# Minibinder variants against a 3-hydroxyacyl-ACP dehydratase

The target is a 3-hydroxyacyl-ACP dehydratase from unclassified Bacteroidota.

Target sequence: MLIENLFNIINKQKIAEGEFLINFNCNSKHIIFEGHFSNKPILPGVTMVQFVRESIEMLYNKKIKLISSKTVKFIHIIDPRIEQNLVLELKINYTDNNVYETRAIIKNDTTTFFQMRGNYAEF

Starting binder sequence: MDLRISIEEINGKLYIIIRIDDEPVFALPVDNPSVEFEADPEDFRGQPPAKNPEEIVKIFELLTQ

Predicted complex (target, then binder):
């Protein structure tokens, strides 16, 4: 799991049904940053997509898998040494067919780094 | 910019691989080849390319083993 390994959750907030804010930062000393990249750590996009999945699983206590995605946007690089107060904003519509229709944004106070729309099904 | 999406088997698992100008910028594990995935090359400004998709996969597998 990336949660409590690569990502440190600072705070979780339910702001409405299916709407959550998760404050987090990255372990900038993690061994993955030795190879990505040796002179400048950059948070890999695969870890952001995985963090969204793990966050939904944590919030709903379910195991899920990605069945489709129409949008994945990596707008700006994230340097884990600089970004110490990131927010994952999740908007989740849980359907009658056990699908989690998800919109995710990773941002700080001034910058949006990542946006995703994905659909997940329960195992 | 030329975006290509493929599904490739790496280390016995299936991954979506996204390449821009023949360089991999993104990999994602998938549970089946029927997954629908859309992408736009302009949306990967925050992802520098790796030399091969195995380097991205290695990071993911290290974190999730």
């Amino acid at each position: 799991m990336l949660i409590e390994n690569l990502f440190n959750i600072i705070n979780k907030q339910k702001i409405a049904e299916g709407e959550f804010l998760i404050n987090f930062n990255c372990n900038s000393k993690h061994i993955i940053f030795e190879g990505h990249f040796s002179n400048k750590p950059i948070l890999p996009g695969v870890t952001m997509v995985q963090f969204v999945r793990e966050s939904i699983e944590m919030l709903y206590n379910k195991k899920i898998k990605l069945i489709s995605s129409k949008t994945v946007k990596f707008i700006h690089i994230i340097d884990p040494r600089i970004e110490q107060n990131l927010v994952l904003e999740l908007k989740i519509n849980y359907t009658d067919n056990n699908v989690y229709e998800t919109r995710a944004i990773i941002k700080n106070d001034t910058t949006t780094f990542f946006q995703m729309r994905g659909n997940y099904a329960e195992f | 910019m030329d975006l290509r999406i493929s599904i490739e088997e790496i280390n016995g698992k299936l991954y979506i691989i996204i390449r821009i100008d023949d360089e991999p910028v993104f990999a994602l594990p998938v549970d089946n080849p029927s997954v629908e995935f859309e992408a736009d090359p302009e949306d990967f400004r925050g992802q520098p390319p790796a030399k091969n998709p195995e380097e991205i996969v290695k990071i993911f597998e290290l974190l999730t083993q």

All structures and outcomes are computed rather than measured, with each effect drawn from a comparison of predicted interfaces.

## The pairing strand and the helix

The first variant changes binder glutamate 36 to lysine and phenylalanine 60 to tryptophan. Glu36 lies in a strand that pairs with the backbone of target Ile67 and Ser69, and it touches Ser68. Phe60, in the helix, rests on target Val46 and Gln50. The variant is predicted to perform like the starting design, which remains the current lead. Lys36 keeps the pairing but leaves Ser68, Trp60 keeps both partners, and binder Phe26 shifts from target Gly45 to Val46. Preserved backbone bonds and a like-for-like aromatic swap may explain the tolerance.

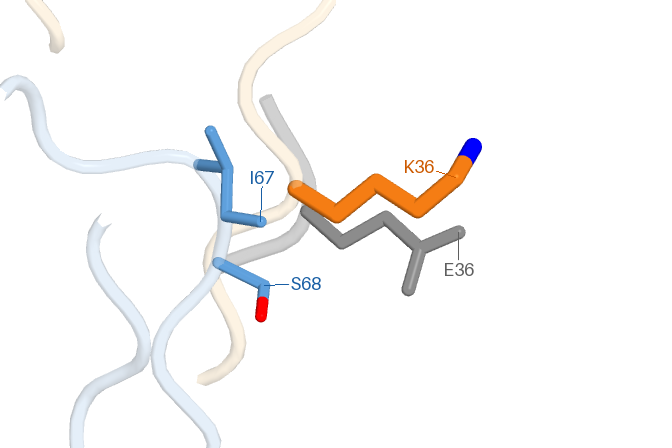
Binder glutamate 36 to lysine near target Ile67 and Ser68, with the old side chain gray, the new one orange and target residues blue. The close-ups each come from a single predicted structure, whose polar contacts are dashed; a bond that most other predictions lack is treated as absent in the text.

The next changes are phenylalanine 44 to alanine, proline 48 to glutamine and leucine 63 to phenylalanine. In a binder loop, Phe44 touches target Phe74, and Pro48 touches target Phe37 and Ile42. Helix residue Leu63 sits among target Leu2, Leu6, His30 and Ile32. The predicted effect is much weaker binding. No reliable bound arrangement emerges, possibly because the loop loses nonpolar surface while a ring crowds the leucine's site.

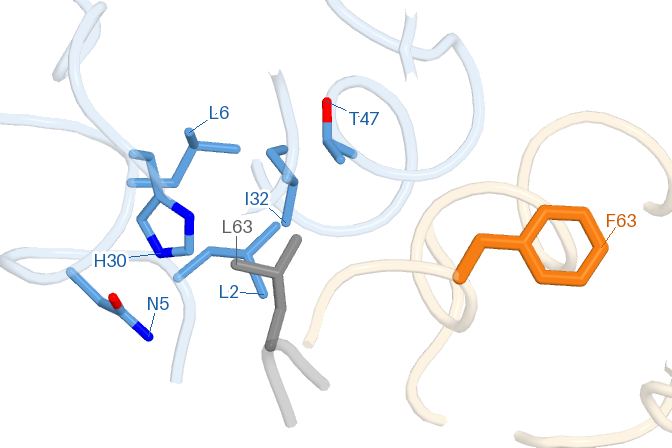
Binder leucine 63 to phenylalanine, overlaid on the earlier pose near target Leu2, Leu6, His30 and Ile32.

Arginine 45 to leucine is combined with isoleucine 59 to valine. The binder's Arg45 makes a backbone hydrogen bond from the loop to target Phe74, while Ile59 in the helix meets target Ile32, His36 and Pro44. Once changed, the binder is expected to grip more loosely than the current lead. Val59 keeps its partners, but Leu45 only grazes Phe74. Binder Pro48 also loses target Ile42, and binder Ile56 loses target Val46, suggesting that both loop and helix sit less snugly.

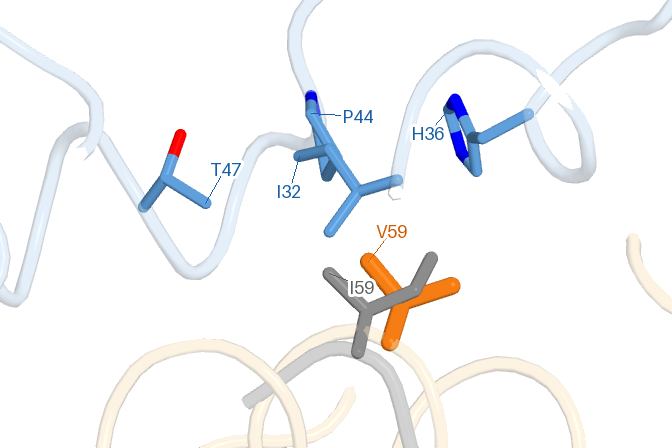
Binder isoleucine 59 to valine near target Ile32, His36 and Pro44.

Another variant changes glutamine 47 to methionine and leucine 63 to serine. Binder loop residue Gln47 hydrogen-bonds to the backbone of target Gly45 and leans on Phe74, while Leu63 covers the patch around target Leu2 and Leu6. With these changes, the modelled binder appears to bind far less tightly. Its placement is uncertain, plausibly because methionine cannot reproduce the amide's hydrogen bond and serine offers little to a hydrophobic patch.

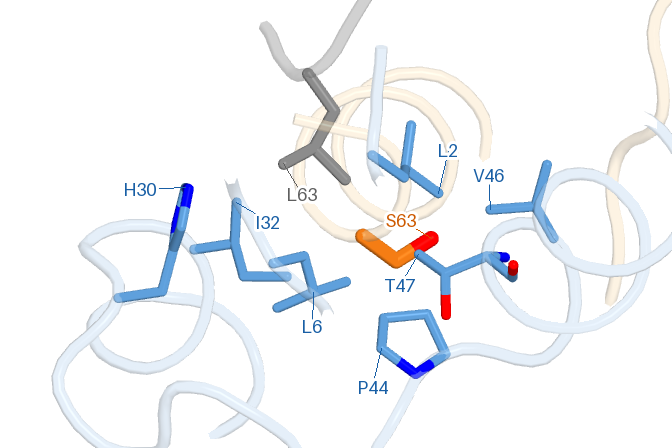
Binder leucine 63 to serine, overlaid on the earlier pose near target Leu2, Leu6, His30 and Ile32.

## The strands and their neighbors

Leucine 28 to isoleucine and glutamate 36 to isoleucine alter two binder strands. Leu28 touches target Val49, and Glu36 pairs with target Ile67 and Ser69. Next to the current lead, this variant is predicted to bind far worse. Ile28 still meets Val49, but Ile36 retains only the Ser69 bond, losing Ile67 and Ser68. Frayed strand pairing may outweigh the new contacts of binder Phe26 with target Val46 and binder Thr64 with target Gln50.

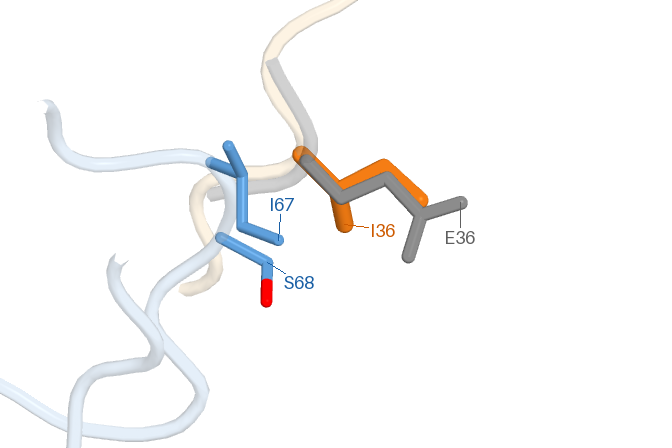
Binder glutamate 36 to isoleucine near target Ile67 and Ser68.

Phenylalanine 26 to tyrosine comes with glutamate 38 to aspartate and isoleucine 59 to methionine. On the binder's strands, Phe26 contacts target Gly45, Val49 and Phe74, and Glu38 pairs with target Ser69 and touches Lys70. Ile59 meets target Ile32, His36 and Pro44. The variant is computed to underperform the current lead by a wide margin. No dependable complex is found; a hydroxyl in the nonpolar surroundings of position 26 is one possible cost.

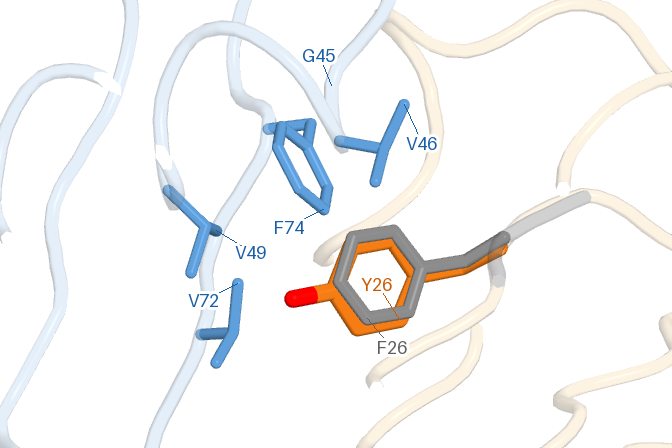
Binder phenylalanine 26 to tyrosine near target Gly45, Val46, Val49 and Phe74.

The following variant changes binder glutamate 38 to leucine and leucine 63 to serine. Glu38 lies against target Lys70, and Leu63 against target Leu2, Leu6, His30 and Ile32. The expected effect is that binding gets much weaker. The new contacts cannot be assigned. Both Ser63 variants fare poorly, which fits a need for hydrophobic bulk there, although neither isolates the change.

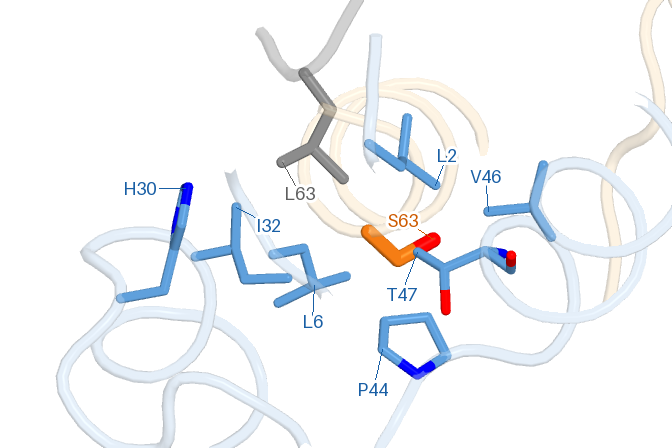
Binder leucine 63 to serine, placed on the earlier pose beside target Leu2, Leu6, His30 and Ile32.

Aspartate 31 to glutamate is paired with glutamate 36 to lysine. Binder Asp31, in a loop, touches target Lys65, while Glu36 runs along target Ile67, Ser68 and Ser69. Once these changes are made, the binder is predicted to grip more tightly, and it becomes the current lead. Glu31 forms a salt bridge with target Arg53 and touches Lys65 and Phe123, while Lys36 preserves the strand contacts. The extra methylene probably lets the acid reach Arg53, though its effect is not tested alone.

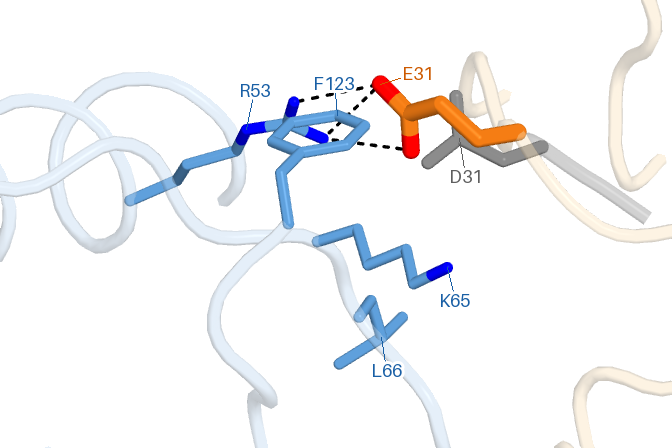
Binder aspartate 31 to glutamate near target Arg53, Lys65 and Phe123.

## The loop beside target Phe74

The next variant changes phenylalanine 44 to glycine, glutamine 47 to asparagine and leucine 62 to isoleucine. Binder Phe44 and Gln47 both touch target Phe74, Gln47 also bonds to target Gly45, and Leu62 in the helix has no steady partner. In the prediction, this binder appears to bind far less tightly than the current lead. It has no well-defined position on the target. Glycine may leave the loop too flexible, and the shorter amide may fall short of Gly45.

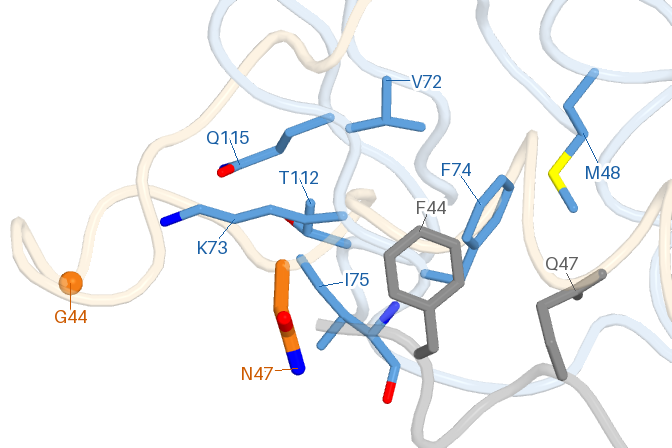
Binder glutamine 47 to asparagine and phenylalanine 44 to glycine, overlaid on the earlier pose near target Val72, Lys73 and Phe74.

Leucine 28 to lysine is tried with glycine 46 to asparagine. Binder Leu28 rests on target Val49, and Gly46 shares a backbone hydrogen bond with target Phe74. Compared with the current lead, the variant is expected to bind much worse. Its contacts are unresolved, but placing a charge against nonpolar Val49 is a plausible penalty, and Asn46 may also disturb the loop.

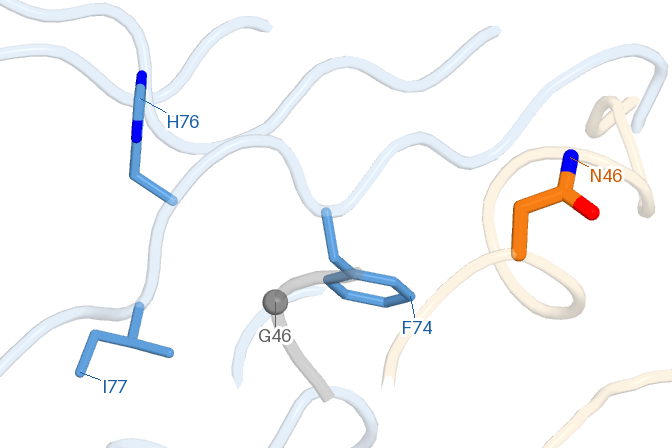
Binder glycine 46 to asparagine, overlaid on the earlier pose near target Phe74, His76 and Ile77.

Isoleucine 16 to valine accompanies glycine 46 to leucine and proline 48 to lysine. Binder strand residue Ile16 has no consistent target contact, Gly46 bonds to target Phe74, and Pro48 touches target Phe37 and Ile42. The variant is predicted to outperform the current lead and replaces it. Leu46 trades the backbone bond for packing against target Ile75, His76 and Ile77. Lys48 keeps only target Phe37, and Val16 still has no steady partner. Binder Phe44 gains target Val72, and Phe26 shifts from target Gly45 to Val46. Added nonpolar burial is a likely reason, but the three contributions cannot be separated.

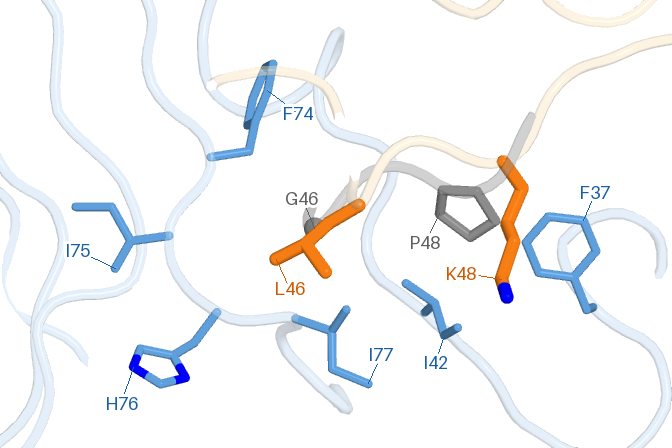
Binder glycine 46 to leucine and proline 48 to lysine near target Phe37, Ile42, Ile75, His76 and Ile77.

Lysine 36 to serine and phenylalanine 44 to glutamine follow. Binder Lys36 pairs with target Ile67 and Ser69, and Phe44 now lies against target Val72 and Phe74. The computed effect is far weaker binding than the current lead's. No trustworthy complex results. Every variant that replaces Phe44 fares this way, suggesting that its ring helps seat the loop, although each carries other changes.

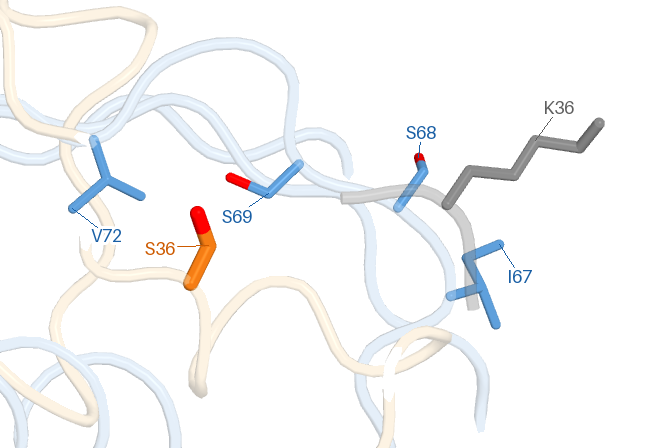
Binder lysine 36 to serine, overlaid on the earlier pose near target Ile67, Ser68 and Ser69.

## The helix end and the sheet face

Another variant changes binder phenylalanine 37 to tyrosine and leucine 62 to glutamate. In the current lead, Phe37 projects from the pairing strand onto target Leu66, Ser69 and Val72, and Leu62 touches target Ile32. With both changes made, the binder is expected to hold the target much more loosely. Its docking is uncertain. Each change brings a polar group to a largely nonpolar contact, where shedding water may be costly.

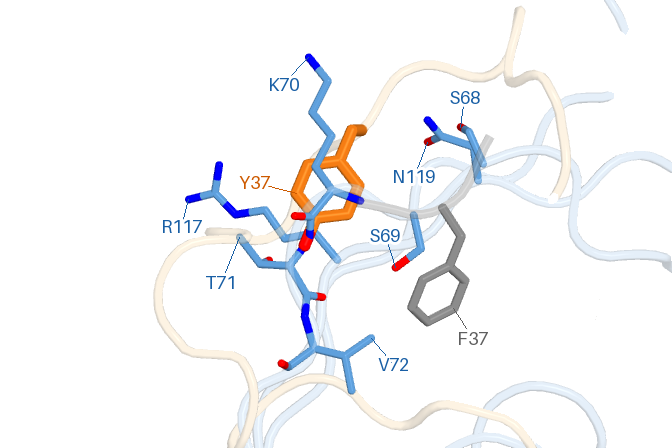
Binder phenylalanine 37 to tyrosine, overlaid on the earlier pose near target Ser68, Ser69 and Val72.

Glutamate 31 to tyrosine is combined with leucine 63 to glutamine. Binder Glu31 makes the salt bridge to target Arg53, while Leu63 covers its hydrophobic patch and hydrogen-bonds through its backbone to target Asn5. The modelled binder appears to bind far less tightly than the current lead. No clear binding mode emerges. Tyrosine cannot keep the salt bridge, and glutamine is probably too polar for the patch.

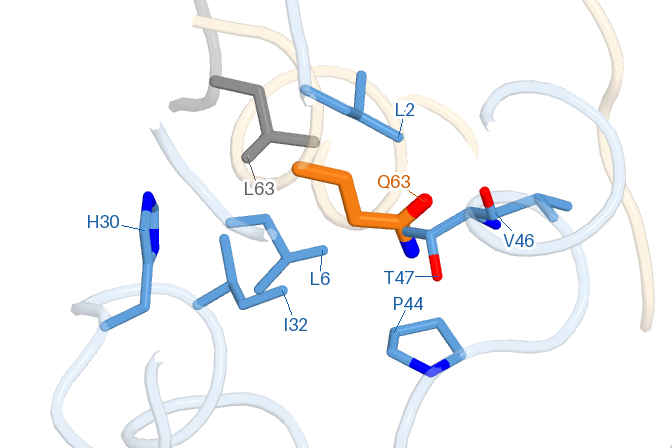
Binder leucine 63 to glutamine, overlaid on the earlier pose near target Leu2, Leu6, His30 and Ile32.

The next changes are phenylalanine 26 to valine and leucine 63 to tyrosine. Binder Phe26 spans target Val46, Val49 and Phe74, and Leu63 nestles by target Leu2, Leu6, His30 and Ile32. Next to the current lead, the variant is predicted to bind far worse. Its interface cannot be located reliably. Valine may be too short to replace the ring, while tyrosine, like phenylalanine earlier, may fit poorly at position 63.

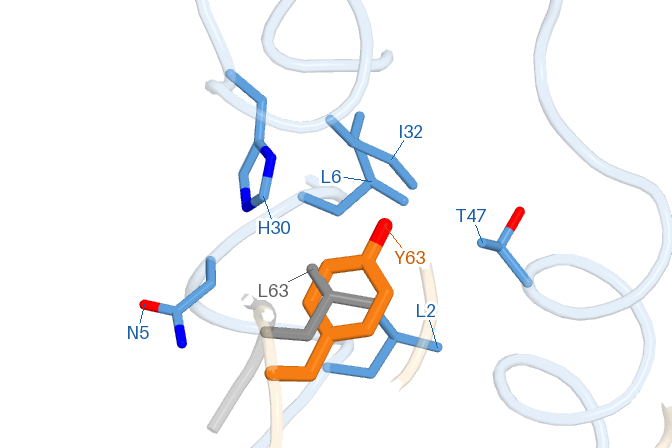
Binder leucine 63 to tyrosine near target Leu2, Asn5, Leu6, His30 and Ile32.

Leucine 28 to valine comes with aspartate 43 to glutamate and leucine 63 to glutamine. Binder Leu28 touches target Val49, loop residue Asp43 forms a salt bridge with target Lys73 and a backbone bond with Phe74, and Leu63 occupies the patch by target Leu2. The variant is computed to fall well short of the current lead. Its pose is undetermined. Since Glu43 keeps the charge, lost hydrophobic packing is a reasonable guess, though the longer acid could also matter.

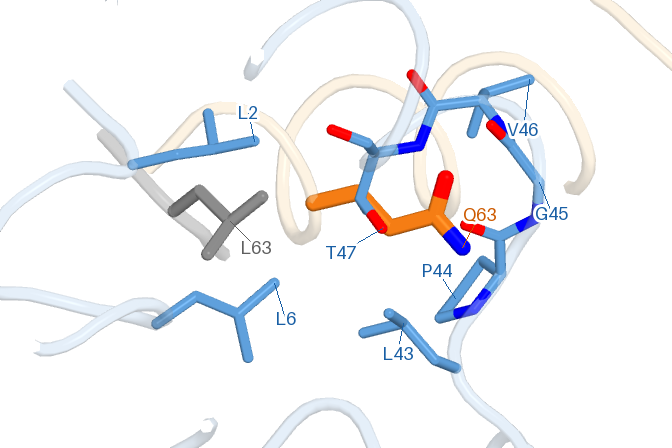
Binder leucine 63 to glutamine, placed on the earlier pose beside target Leu2, Leu6, Pro44 and Val46.

## The loops and the middle of the helix

Asparagine 32 to aspartate is paired with phenylalanine 60 to tryptophan. Binder loop residue Asn32 only brushes target Leu66 and Ile67, and Phe60 rests on target Val46 and Gln50. The predicted effect is stronger binding, and the variant becomes the current lead. Asp32 forms a salt bridge with target Lys65, and the larger ring of Trp60 adds target Leu2 to its partners. Trp60 brings no net gain in its earlier pairing with Lys36, so the salt bridge may matter more, but neither change is isolated.

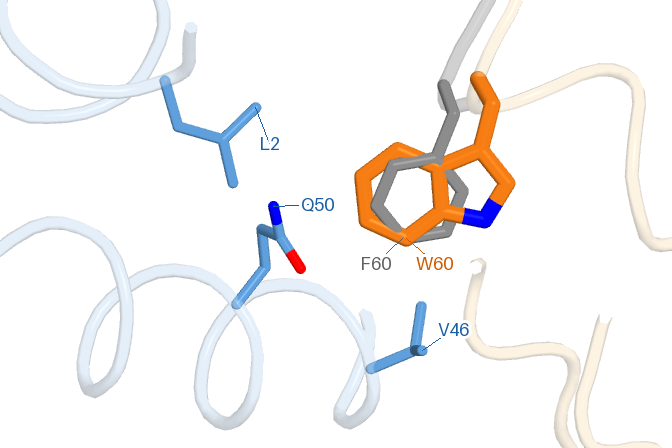
Binder phenylalanine 60 to tryptophan near target Leu2, Val46 and Gln50.

Glutamate 38 to alanine accompanies leucine 46 to tyrosine and glutamine 47 to methionine. Binder Glu38 meets target Ser69 and Lys70, Leu46 covers target Ile75, His76 and Ile77, and Gln47 bonds to target Gly45 and touches Phe74. Once changed, the binder is expected to grip more loosely than the current lead. Ala38 and Tyr46 keep the same partners, while Met47 touches Gly45 and Phe74 without the hydrogen bond. That loss may explain the decline, as may removing an acid near Lys70.

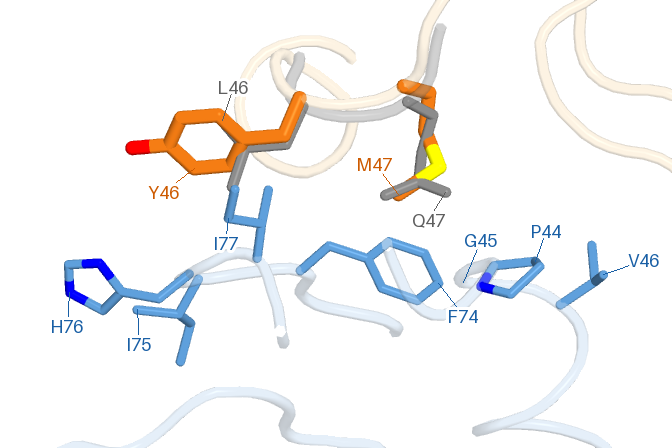
Binder leucine 46 to tyrosine and glutamine 47 to methionine near target Gly45, Phe74, Ile75, His76 and Ile77.

## The whole interface

The best design is predicted to bind far better than the start, with a confidently modelled interface. It carries isoleucine 16 to valine, aspartate 31 to glutamate, asparagine 32 to aspartate, glutamate 36 to lysine, glycine 46 to leucine, proline 48 to lysine and phenylalanine 60 to tryptophan.

Final binder sequence: MDLRISIEEINGKLYVIIRIDDEPVFALPVEDPSVKFEADPEDFRLQKPAKNPEEIVKIWELLTQ

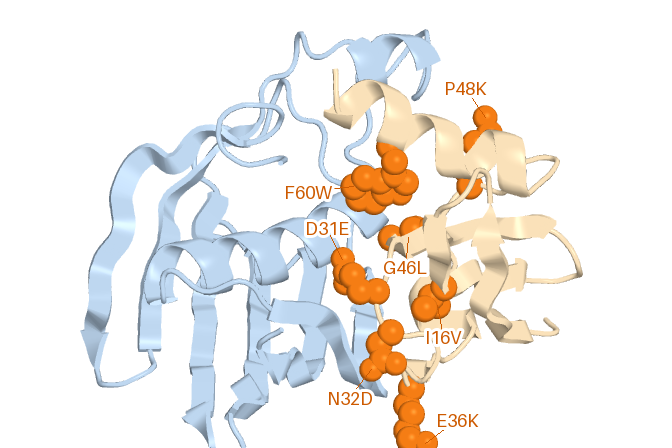
The final complex, with the target pale blue, the binder pale orange and side chains that differ from the start as orange spheres.

Because every variant combines changes, preferences at single positions are inferences. The predictions favor a broad hydrophobic face, with binder Phe26 and Leu28 over target Val46 and Val49, binder Phe37 and Phe44 around target Val72, and binder Leu46 along target Ile75 to Ile77. In the helix they favor Ile59, Leu62 and Leu63 around target Ile32, with an aromatic ring at position 60 against target Val46 and Gln50.

Around this face, they favor intact backbone pairing of binder residues 36 and 38 with target Ile67 and Ser69, a glutamine at 47 to bond to target Gly45, and acids at 31 and 32 facing target Arg53 and Lys65. They disfavor shrinking the contacting phenylalanines, adding polar groups to the nonpolar contacts, disturbing the strand pairing, and replacing binder Leu63 with either a polar or an aromatic side chain.